# Changing a minibinder against a phage head-tail connector protein

The target is a phage gp6-like head-tail connector protein from Carnobacteriaceae.

Target sequence: MNTNDLIAELLPKVKRHLRITWEYQDDEVKDMVEEGMAYFESIAGPCDFEQGLALTLLKDYCRYYWNGSVSFFEENYRHMLLNLQITNAKKRVER

Starting binder: SKISEEKKVKLLDKLLEKTKAFAEKQKELEEADGVNPPKHGGKKLPLIRTRSDLKIVAKQLFDDDDEVLFEAIAKVIFKAISGGVSSSFFLQ

Folding the sequences together gives this model.
Amino acid sequence: MNTNDLIAELLPKVKRHLRITWEYQDDEVKDMVEEGMAYFESIAGPCDFEQGLALTLLKDYCRYYWNGSVSFFEENYRHMLLNLQITNAKKRVER
Amino acid sequence: SKISEEKKVKLLDKLLEKTKAFAEKQKELEEADGVNPPKHGGKKLPLIRTRSDLKIVAKQLFDDDDEVLFEAIAKVIFKAISGGVSSSFFLQ
């Protein structure tokens, strides 16, 4: 699945999490999702954003971002981010 | 590497289990009302960005100072992290 198809699939999930029912900000939400994906991959390597821990973290990152609080995200989620780093490394060994 | 892939998985599982336990204990201490909270910096695990970060995490969580095991885990973790940073796209 290419990045644009993945973002289109994630868009309704993120909008539901943020309680956004309108469409006129969809480009802004997509940009935010893309930023969140880049953030997690910069700290933990390639992620599966369609399910599990990475999806959960992405939705919460977007909520923080949308509400102007993203600067607090990393500290508040530190242990979940550690979990992501370790599980991604484990997946790489298991292939 | 001299460490088998099965042992690497078991070490990463042990590391993951201990980080979750550490987080649960820290949450309990932060929620205790009549108790002075622990010193903020002294009990917090860093995100793993450098070898120093990983040494702090490993030292807080493992009883052993086995450098061979540390190097095996470090190699795997930093290879996984760099795979995302070295890519120009957001997904695998």

Every structure and outcome here comes from computer prediction, with nothing measured in an assay.

## Mutant 1

The binder changes are isoleucine 48 to valine and valine 85 to proline. Ile48, in a loop, touches the target's Leu82 and makes a backbone hydrogen bond to its Gln85, while Val85 grazes target Glu41.

Predicted affinity is lower, so the starting design remains the baseline. The shorter Val48 keeps the hydrogen bond but loses Leu82, and proline may strain the binder's third helix.

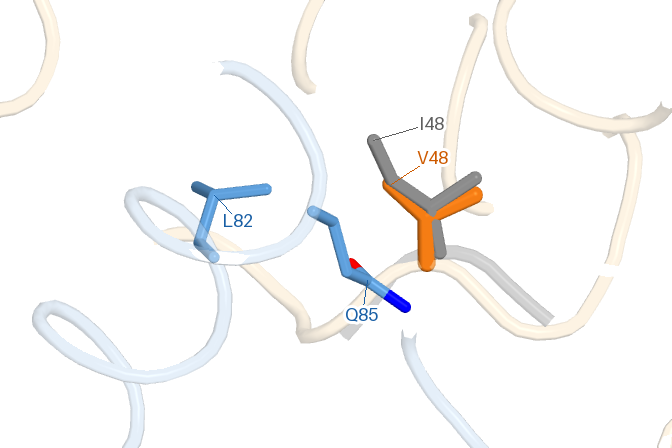
Isoleucine 48 to valine beside Leu82 and Gln85, with the old side chain gray, the new one orange and target residues blue. Each close-up shows one of several predicted models, with close polar atoms joined by dashes; the discussion ignores those that don't recur across predictions.

## Mutant 2

Next come glutamate 5 to methionine and leucine 47 to proline. Glu5 rests against target Val93, and Leu47 against target Glu74, Leu81 and Leu82.

Predicted affinity is much lower. Met5 only brushes Val93, and Pro47 loses Leu82. A rigid proline may cover this hydrophobic patch poorly.

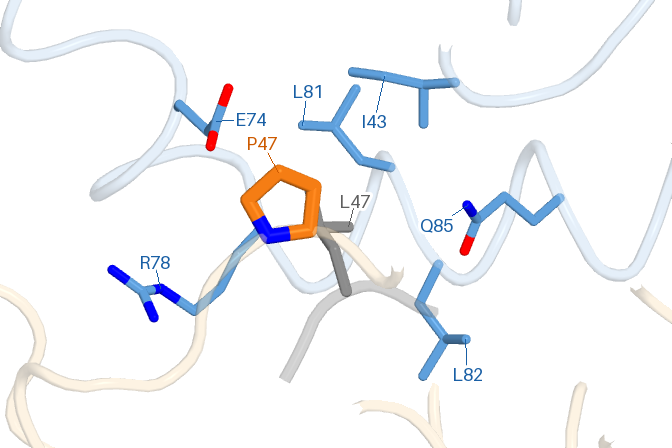
Leucine 47 to proline, with target Glu74, Leu81 and Leu82.

## Mutant 3

This mutant combines leucine 15 to alanine, arginine 49 to leucine and isoleucine 81 to tryptophan. On the target, Leu15 touches Ile86, Arg49 forms a salt bridge with Glu74, and Ile81 meets Ile43 and Ala44.

The result is far lower predicted affinity, with no reliable placement of the binder. Lost packing, a lost charge pair or tryptophan's bulk could each contribute.

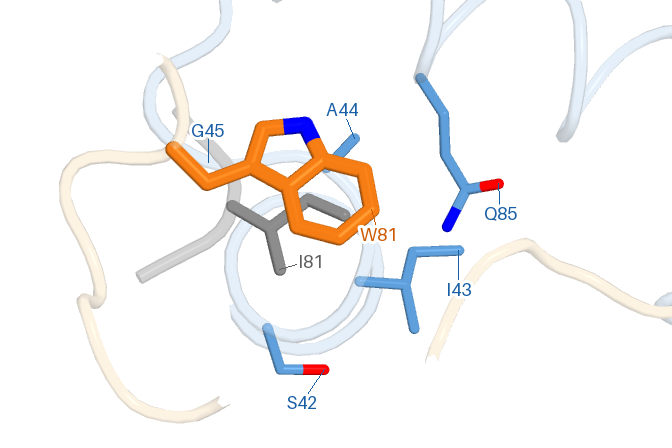
Isoleucine 81 to tryptophan near target Ile43 and Ala44.

## Mutant 4

The changes are leucine 12 to methionine, valine 76 to isoleucine and isoleucine 81 to valine. Leu12 contacts the target's Ile86, Ala89 and Lys90, Val76 its Ala89 and Val93, and Ile81 its Ile43 and Ala44.

Although the changes are conservative, predicted affinity is much lower. Each new residue keeps the old partners, so the contacts leave this unexplained.

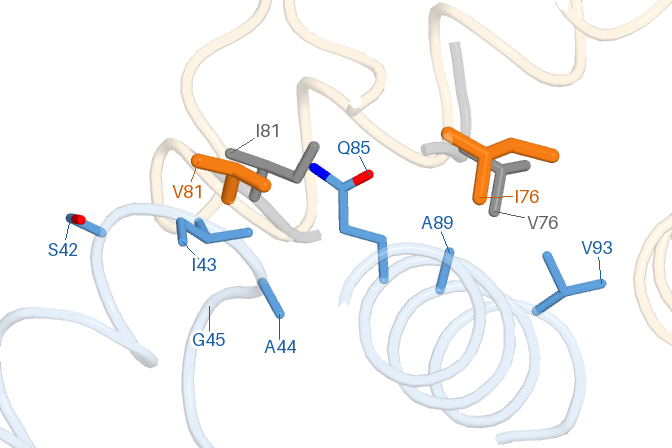
Isoleucine 81 to valine and valine 76 to isoleucine, with target Ile43, Ala44, Ala89 and Val93.

## Mutant 5

Here we have aspartate 13 to leucine and isoleucine 81 to glutamate. Asp13 forms a salt bridge with target Lys90, and Ile81 lies against target Ile43 and Ala44.

Predicted affinity ends up far lower. Leu13 still touches Lys90 but cannot pair with its charge. Glu81 loses its hold on the target, probably because a carboxylate suits that nonpolar spot badly.

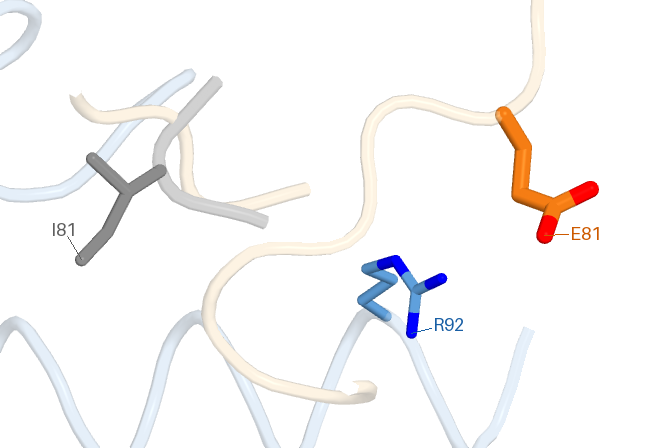
Isoleucine 81 to glutamate near target Arg92, with the old binder laid onto the new pose.

## Mutant 6

This mutant pairs leucine 12 to tyrosine with isoleucine 48 to proline. Leu12 sits among the target's Ile86, Ala89 and Lys90, and Ile48 touches its Leu82 and hydrogen-bonds to its Gln85.

Predicted affinity is much lower, and the binding arrangement becomes uncertain. Tyrosine may be too large, and proline has no backbone NH to donate a hydrogen bond.

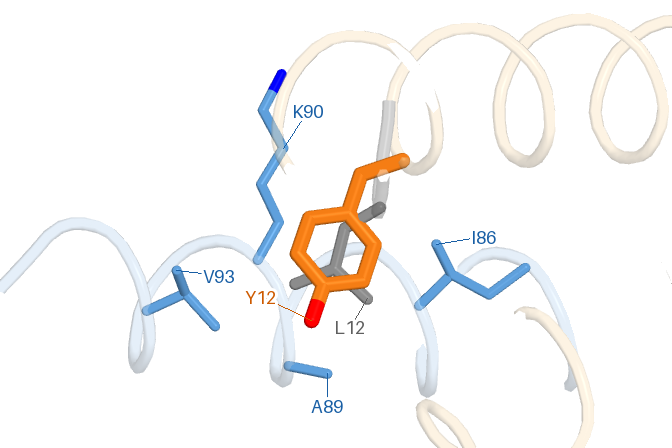
Leucine 12 to tyrosine among target Ile86, Ala89, Lys90 and Val93.

## Mutant 7

Now come valine 9 to isoleucine and glycine 83 to glutamate. Val9 contacts target Lys90 and Val93, while Gly83 only skims target Pro46.

Predicted affinity is higher, and this mutant becomes the baseline. Ile9 extends to target Glu94. Glu83 settles against Pro46 and forms salt bridges with the target's Arg92 and Arg95. Both the added packing and the charge pairing plausibly help.

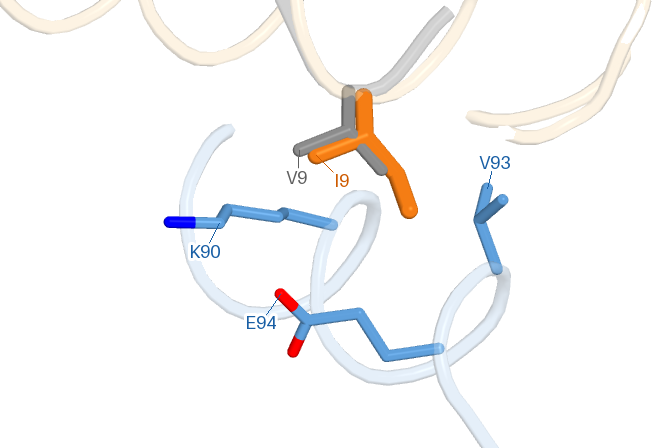
Valine 9 to isoleucine, with target Lys90, Val93 and Glu94.

## Mutant 8

The changes are leucine 16 to glutamine and alanine 80 to isoleucine. Leu16 touches the target's Asn83 and Ile86, and Ala80 lightly meets its Gly45, Pro46, Asn88, Ala89 and Arg92.

This time predicted affinity is lower. Gln16 hydrogen-bonds to target Asn83, Thr87 and Lys90, while Ile80 presses against Ala89 and Val93. Binder Asp13 loses its packing with Lys90, and the new polar bonds may not repay the cost of shedding water.

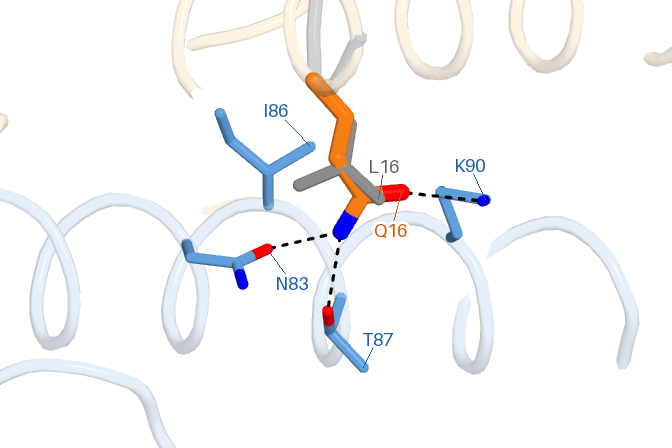
Leucine 16 to glutamine, with target Asn83, Ile86, Thr87 and Lys90.

## Mutant 9

This mutant carries lysine 14 to arginine and aspartate 63 to proline. Neither original residue consistently touches the target.

Predicted affinity comes out lower. The replacements also stay off the target, and small contact shifts elsewhere offer no clear explanation.

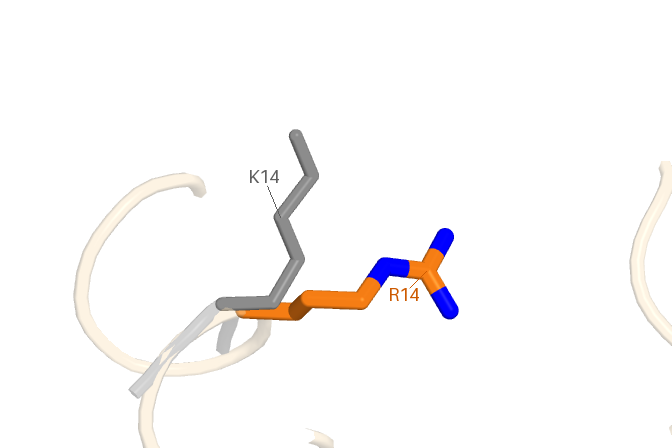
Lysine 14 to arginine, with no target residue close enough to draw.

## Mutant 10

Next are glutamate 5 to phenylalanine, leucine 15 to histidine and phenylalanine 90 to valine. The original residues touch the target's Val93, Ile86 and Ser42, respectively.

Predicted affinity is far lower, and the complex cannot be modelled with confidence. A polar histidine against Ile86 is one possible cause, but the changes cannot be separated.

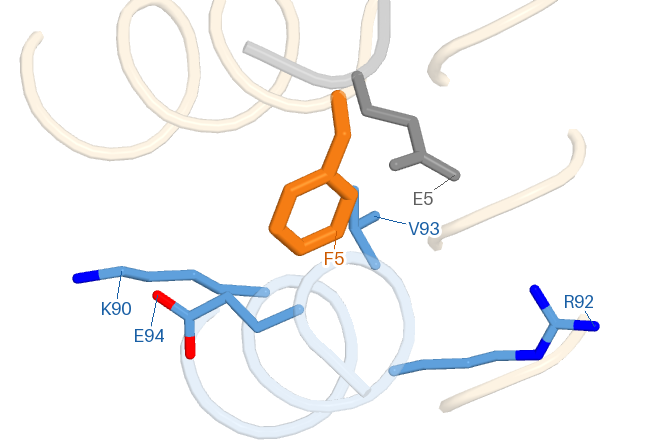
Glutamate 5 to phenylalanine near target Val93 and Glu94, with the mutant laid onto the earlier design's pose.

## Mutant 11

Here the changes are glutamine 26 to glycine, glutamate 83 to valine and phenylalanine 90 to leucine. Gln26 has no lasting target partner, Glu83 touches target Pro46 and pairs with Arg92 and Arg95, and Phe90 meets target Ser42.

The mutant has much lower predicted affinity. Val83 keeps Pro46 but forfeits the salt bridges, and Leu90 loses Ser42. The missing charge is a likely factor, though glycine may also loosen the first helix.

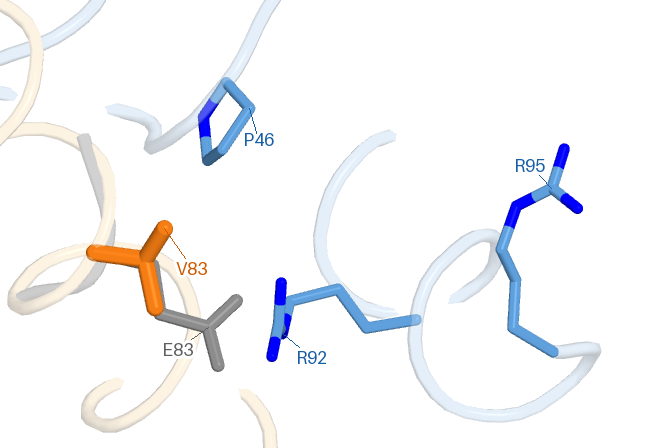
Glutamate 83 to valine, with target Pro46, Arg92 and Arg95.

## Mutant 12

This one combines glycine 84 to tyrosine and glutamine 92 to glutamate. Gly84 grazes the target's Glu41, Gly45 and Pro46, while Gln92 makes no regular contact.

Predicted affinity is far lower. Glu92 stays clear of the target. Tyr84 lies against Gly45 and Pro46, but binder Glu83 loses Pro46 and its bridge to target Arg95, suggesting that the ring crowds its neighbor.

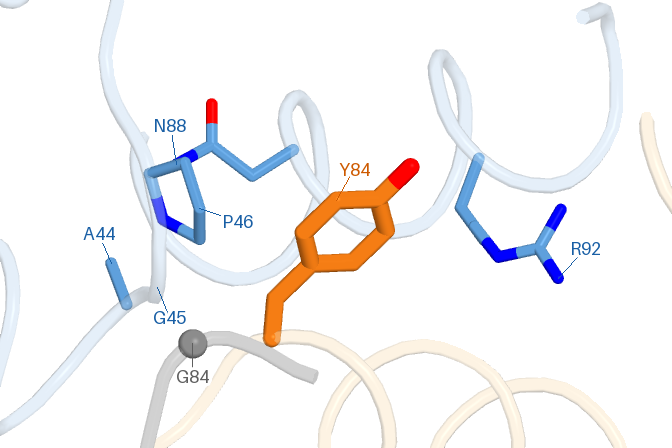
Glycine 84 to tyrosine near target Gly45 and Pro46, with the old binder laid onto the new pose.

## Mutant 13

The changes are glutamate 5 to leucine, arginine 49 to phenylalanine and lysine 79 to arginine. Glu5 touches target Val93, Arg49 pairs with target Glu74, and Lys79 lies against the like-charged target Arg92.

With these, predicted affinity is much lower and no dependable binding position emerges. As in mutant 3, removing the partner of Glu74 may contribute.

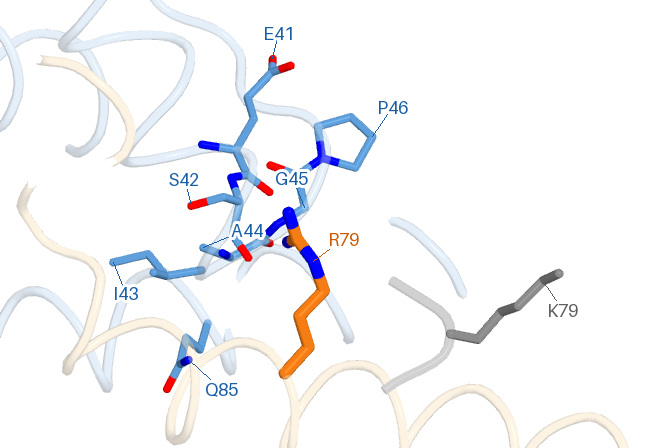
Lysine 79 to arginine near target Ala44, Gly45 and Pro46, with the mutant laid onto the earlier design's pose.

## Mutant 14

This mutant joins asparagine 36 to aspartate with alanine 80 to isoleucine. Asn36 has no stable target contact, and Ala80 brushes the target around Gly45, Ala89 and Arg92.

Predicted affinity is far lower. Asp36 stays off the target, and Ile80 meets Ala89 and Arg92. Binder Ile9, Ile77 and Lys79 lose packing against the target, but the size of the drop is hard to explain.

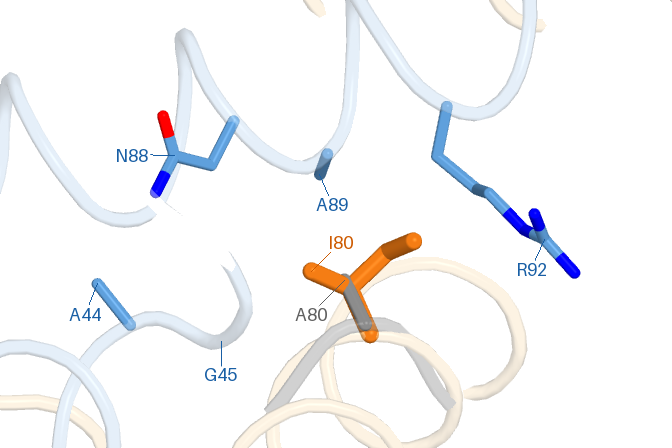
Alanine 80 to isoleucine, with target Gly45, Ala89 and Arg92.

## Mutant 15

Now we have glutamate 5 to aspartate, threonine 19 to isoleucine and alanine 80 to isoleucine. Glu5 touches target Val93, Thr19 touches target Leu82, and Ala80 again brushes the area around target Gly45, Ala89 and Arg92.

Predicted affinity is higher, making this the new baseline. Asp5 retains Val93, and Ile19 gives Leu82 a more hydrophobic partner, which plausibly helps. Ile80 nestles among target Ala44, Gly45, Asn88, Ala89 and Arg92. Since it also appears in mutants 8 and 14, its value may depend on the accompanying changes.

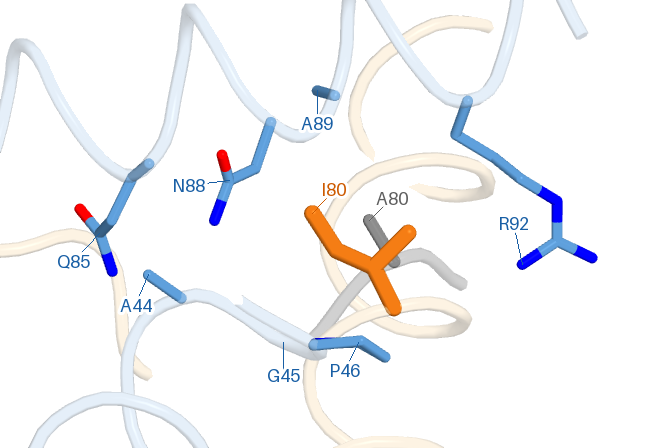
Alanine 80 to isoleucine among target Ala44, Gly45, Asn88, Ala89 and Arg92.

## Mutant 16

The changes are leucine 16 to glutamine, proline 37 to serine and isoleucine 56 to valine. Only Leu16 consistently touches the target, at Asn83 and Ile86.

The outcome is lower predicted affinity. Gln16 again hydrogen-bonds to target Asn83, Thr87 and Lys90. Binder Asp13 loses packing with Lys90, and binder Val76 with target Ala89 and Arg92, so the glutamine may disturb the surrounding fit.

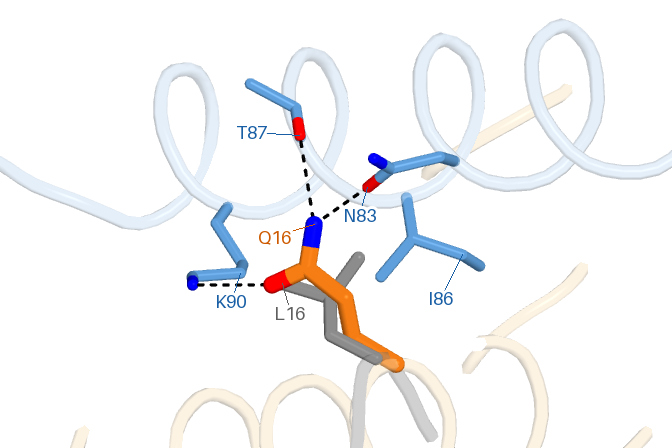
Leucine 16 to glutamine beside target Asn83, Ile86, Thr87 and Lys90.

## Mutant 17

This mutant has isoleucine 3 to leucine and leucine 16 to glutamine. Ile3 lacks a regular target partner, while Leu16 rests against target Asn83 and Ile86.

Predicted affinity is lower than the baseline's. The same hydrogen bonds form, and binder Asp13 and Val76 lose the same packing. With Leu3 off the interface, Gln16 is the likelier cause.

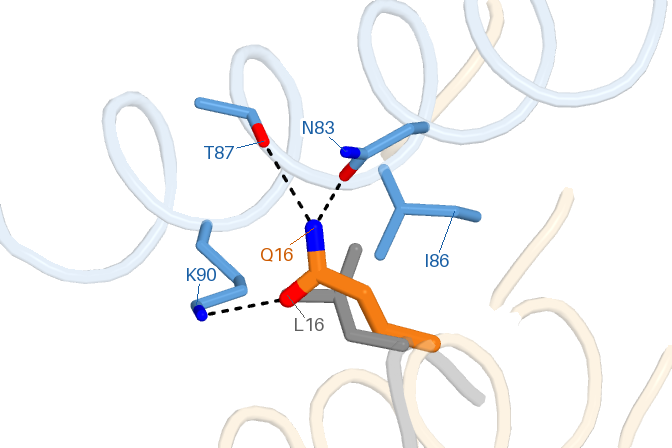
Leucine 16 to glutamine, facing target Asn83, Ile86, Thr87 and Lys90.

## Mutant 18

Here the changes are leucine 16 to glutamine, threonine 50 to serine and leucine 69 to lysine. Leu16 contacts target Asn83 and Ile86, and the others have no lasting target partners.

Predicted affinity is again lower. The binder shifts position, and Gln16 brings its familiar hydrogen bonds alongside the same packing losses. Glutamine is never tested alone, but the pattern suggests that leucine suits this site better.

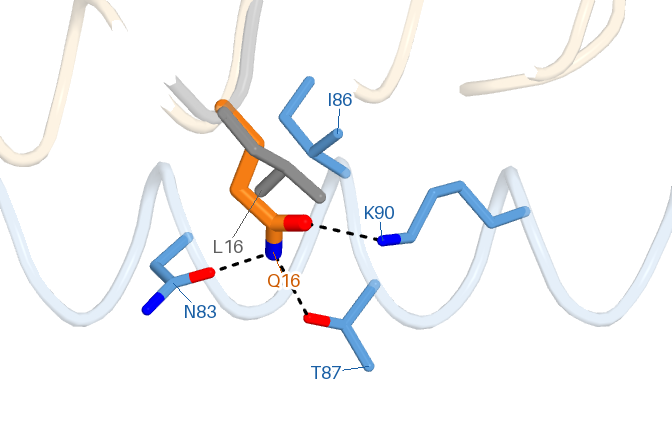
Leucine 16 to glutamine, with target Asn83, Ile86, Thr87 and Lys90 nearby.

## What the target wants

The best design is mutant 15, with a confidently modelled interface and higher predicted affinity than the start. It carries Ile9 and Glu83 from mutant 7, plus Asp5, Ile19 and Ile80.

Final binder: SKISDEKKIKLLDKLLEKIKAFAEKQKELEEADGVNPPKHGGKKLPLIRTRSDLKIVAKQLFDDDDEVLFEAIAKVIFKIISEGVSSSFFLQ

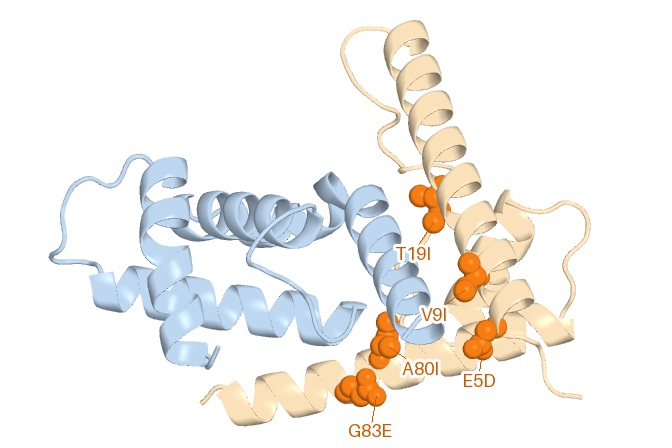
The final complex, with the target pale blue, the binder pale orange and side chains that differ from the start as orange spheres.

The predictions favor aliphatic side chains along the target helix running from Leu81 to Val93. Binder Ile19, Leu45, Leu47 and Ile48 cover target Leu82, with the Ile48 backbone bonding to target Gln85. Binder Leu12, Leu15 and Leu16 surround target Ile86, while Ile9 and Val76 meet target Val93. Binder Ile80 and Ile81 reach the target's Ile43 to Gly45 stretch.

Around this core, they favor complementary charges: binder Asp13 and Glu83 for target Lys90 and Arg92, and binder Lys44 and Arg49 for target Glu75 and Glu74. Position 5 fares best in designs with an acidic residue.

The changes to avoid, inferred from mutants that always combine several, are removing salt bridges, putting polar groups at 15, 16 or 81, adding large rings at 12, 81 or 84, and placing proline at 47, 48 or 85.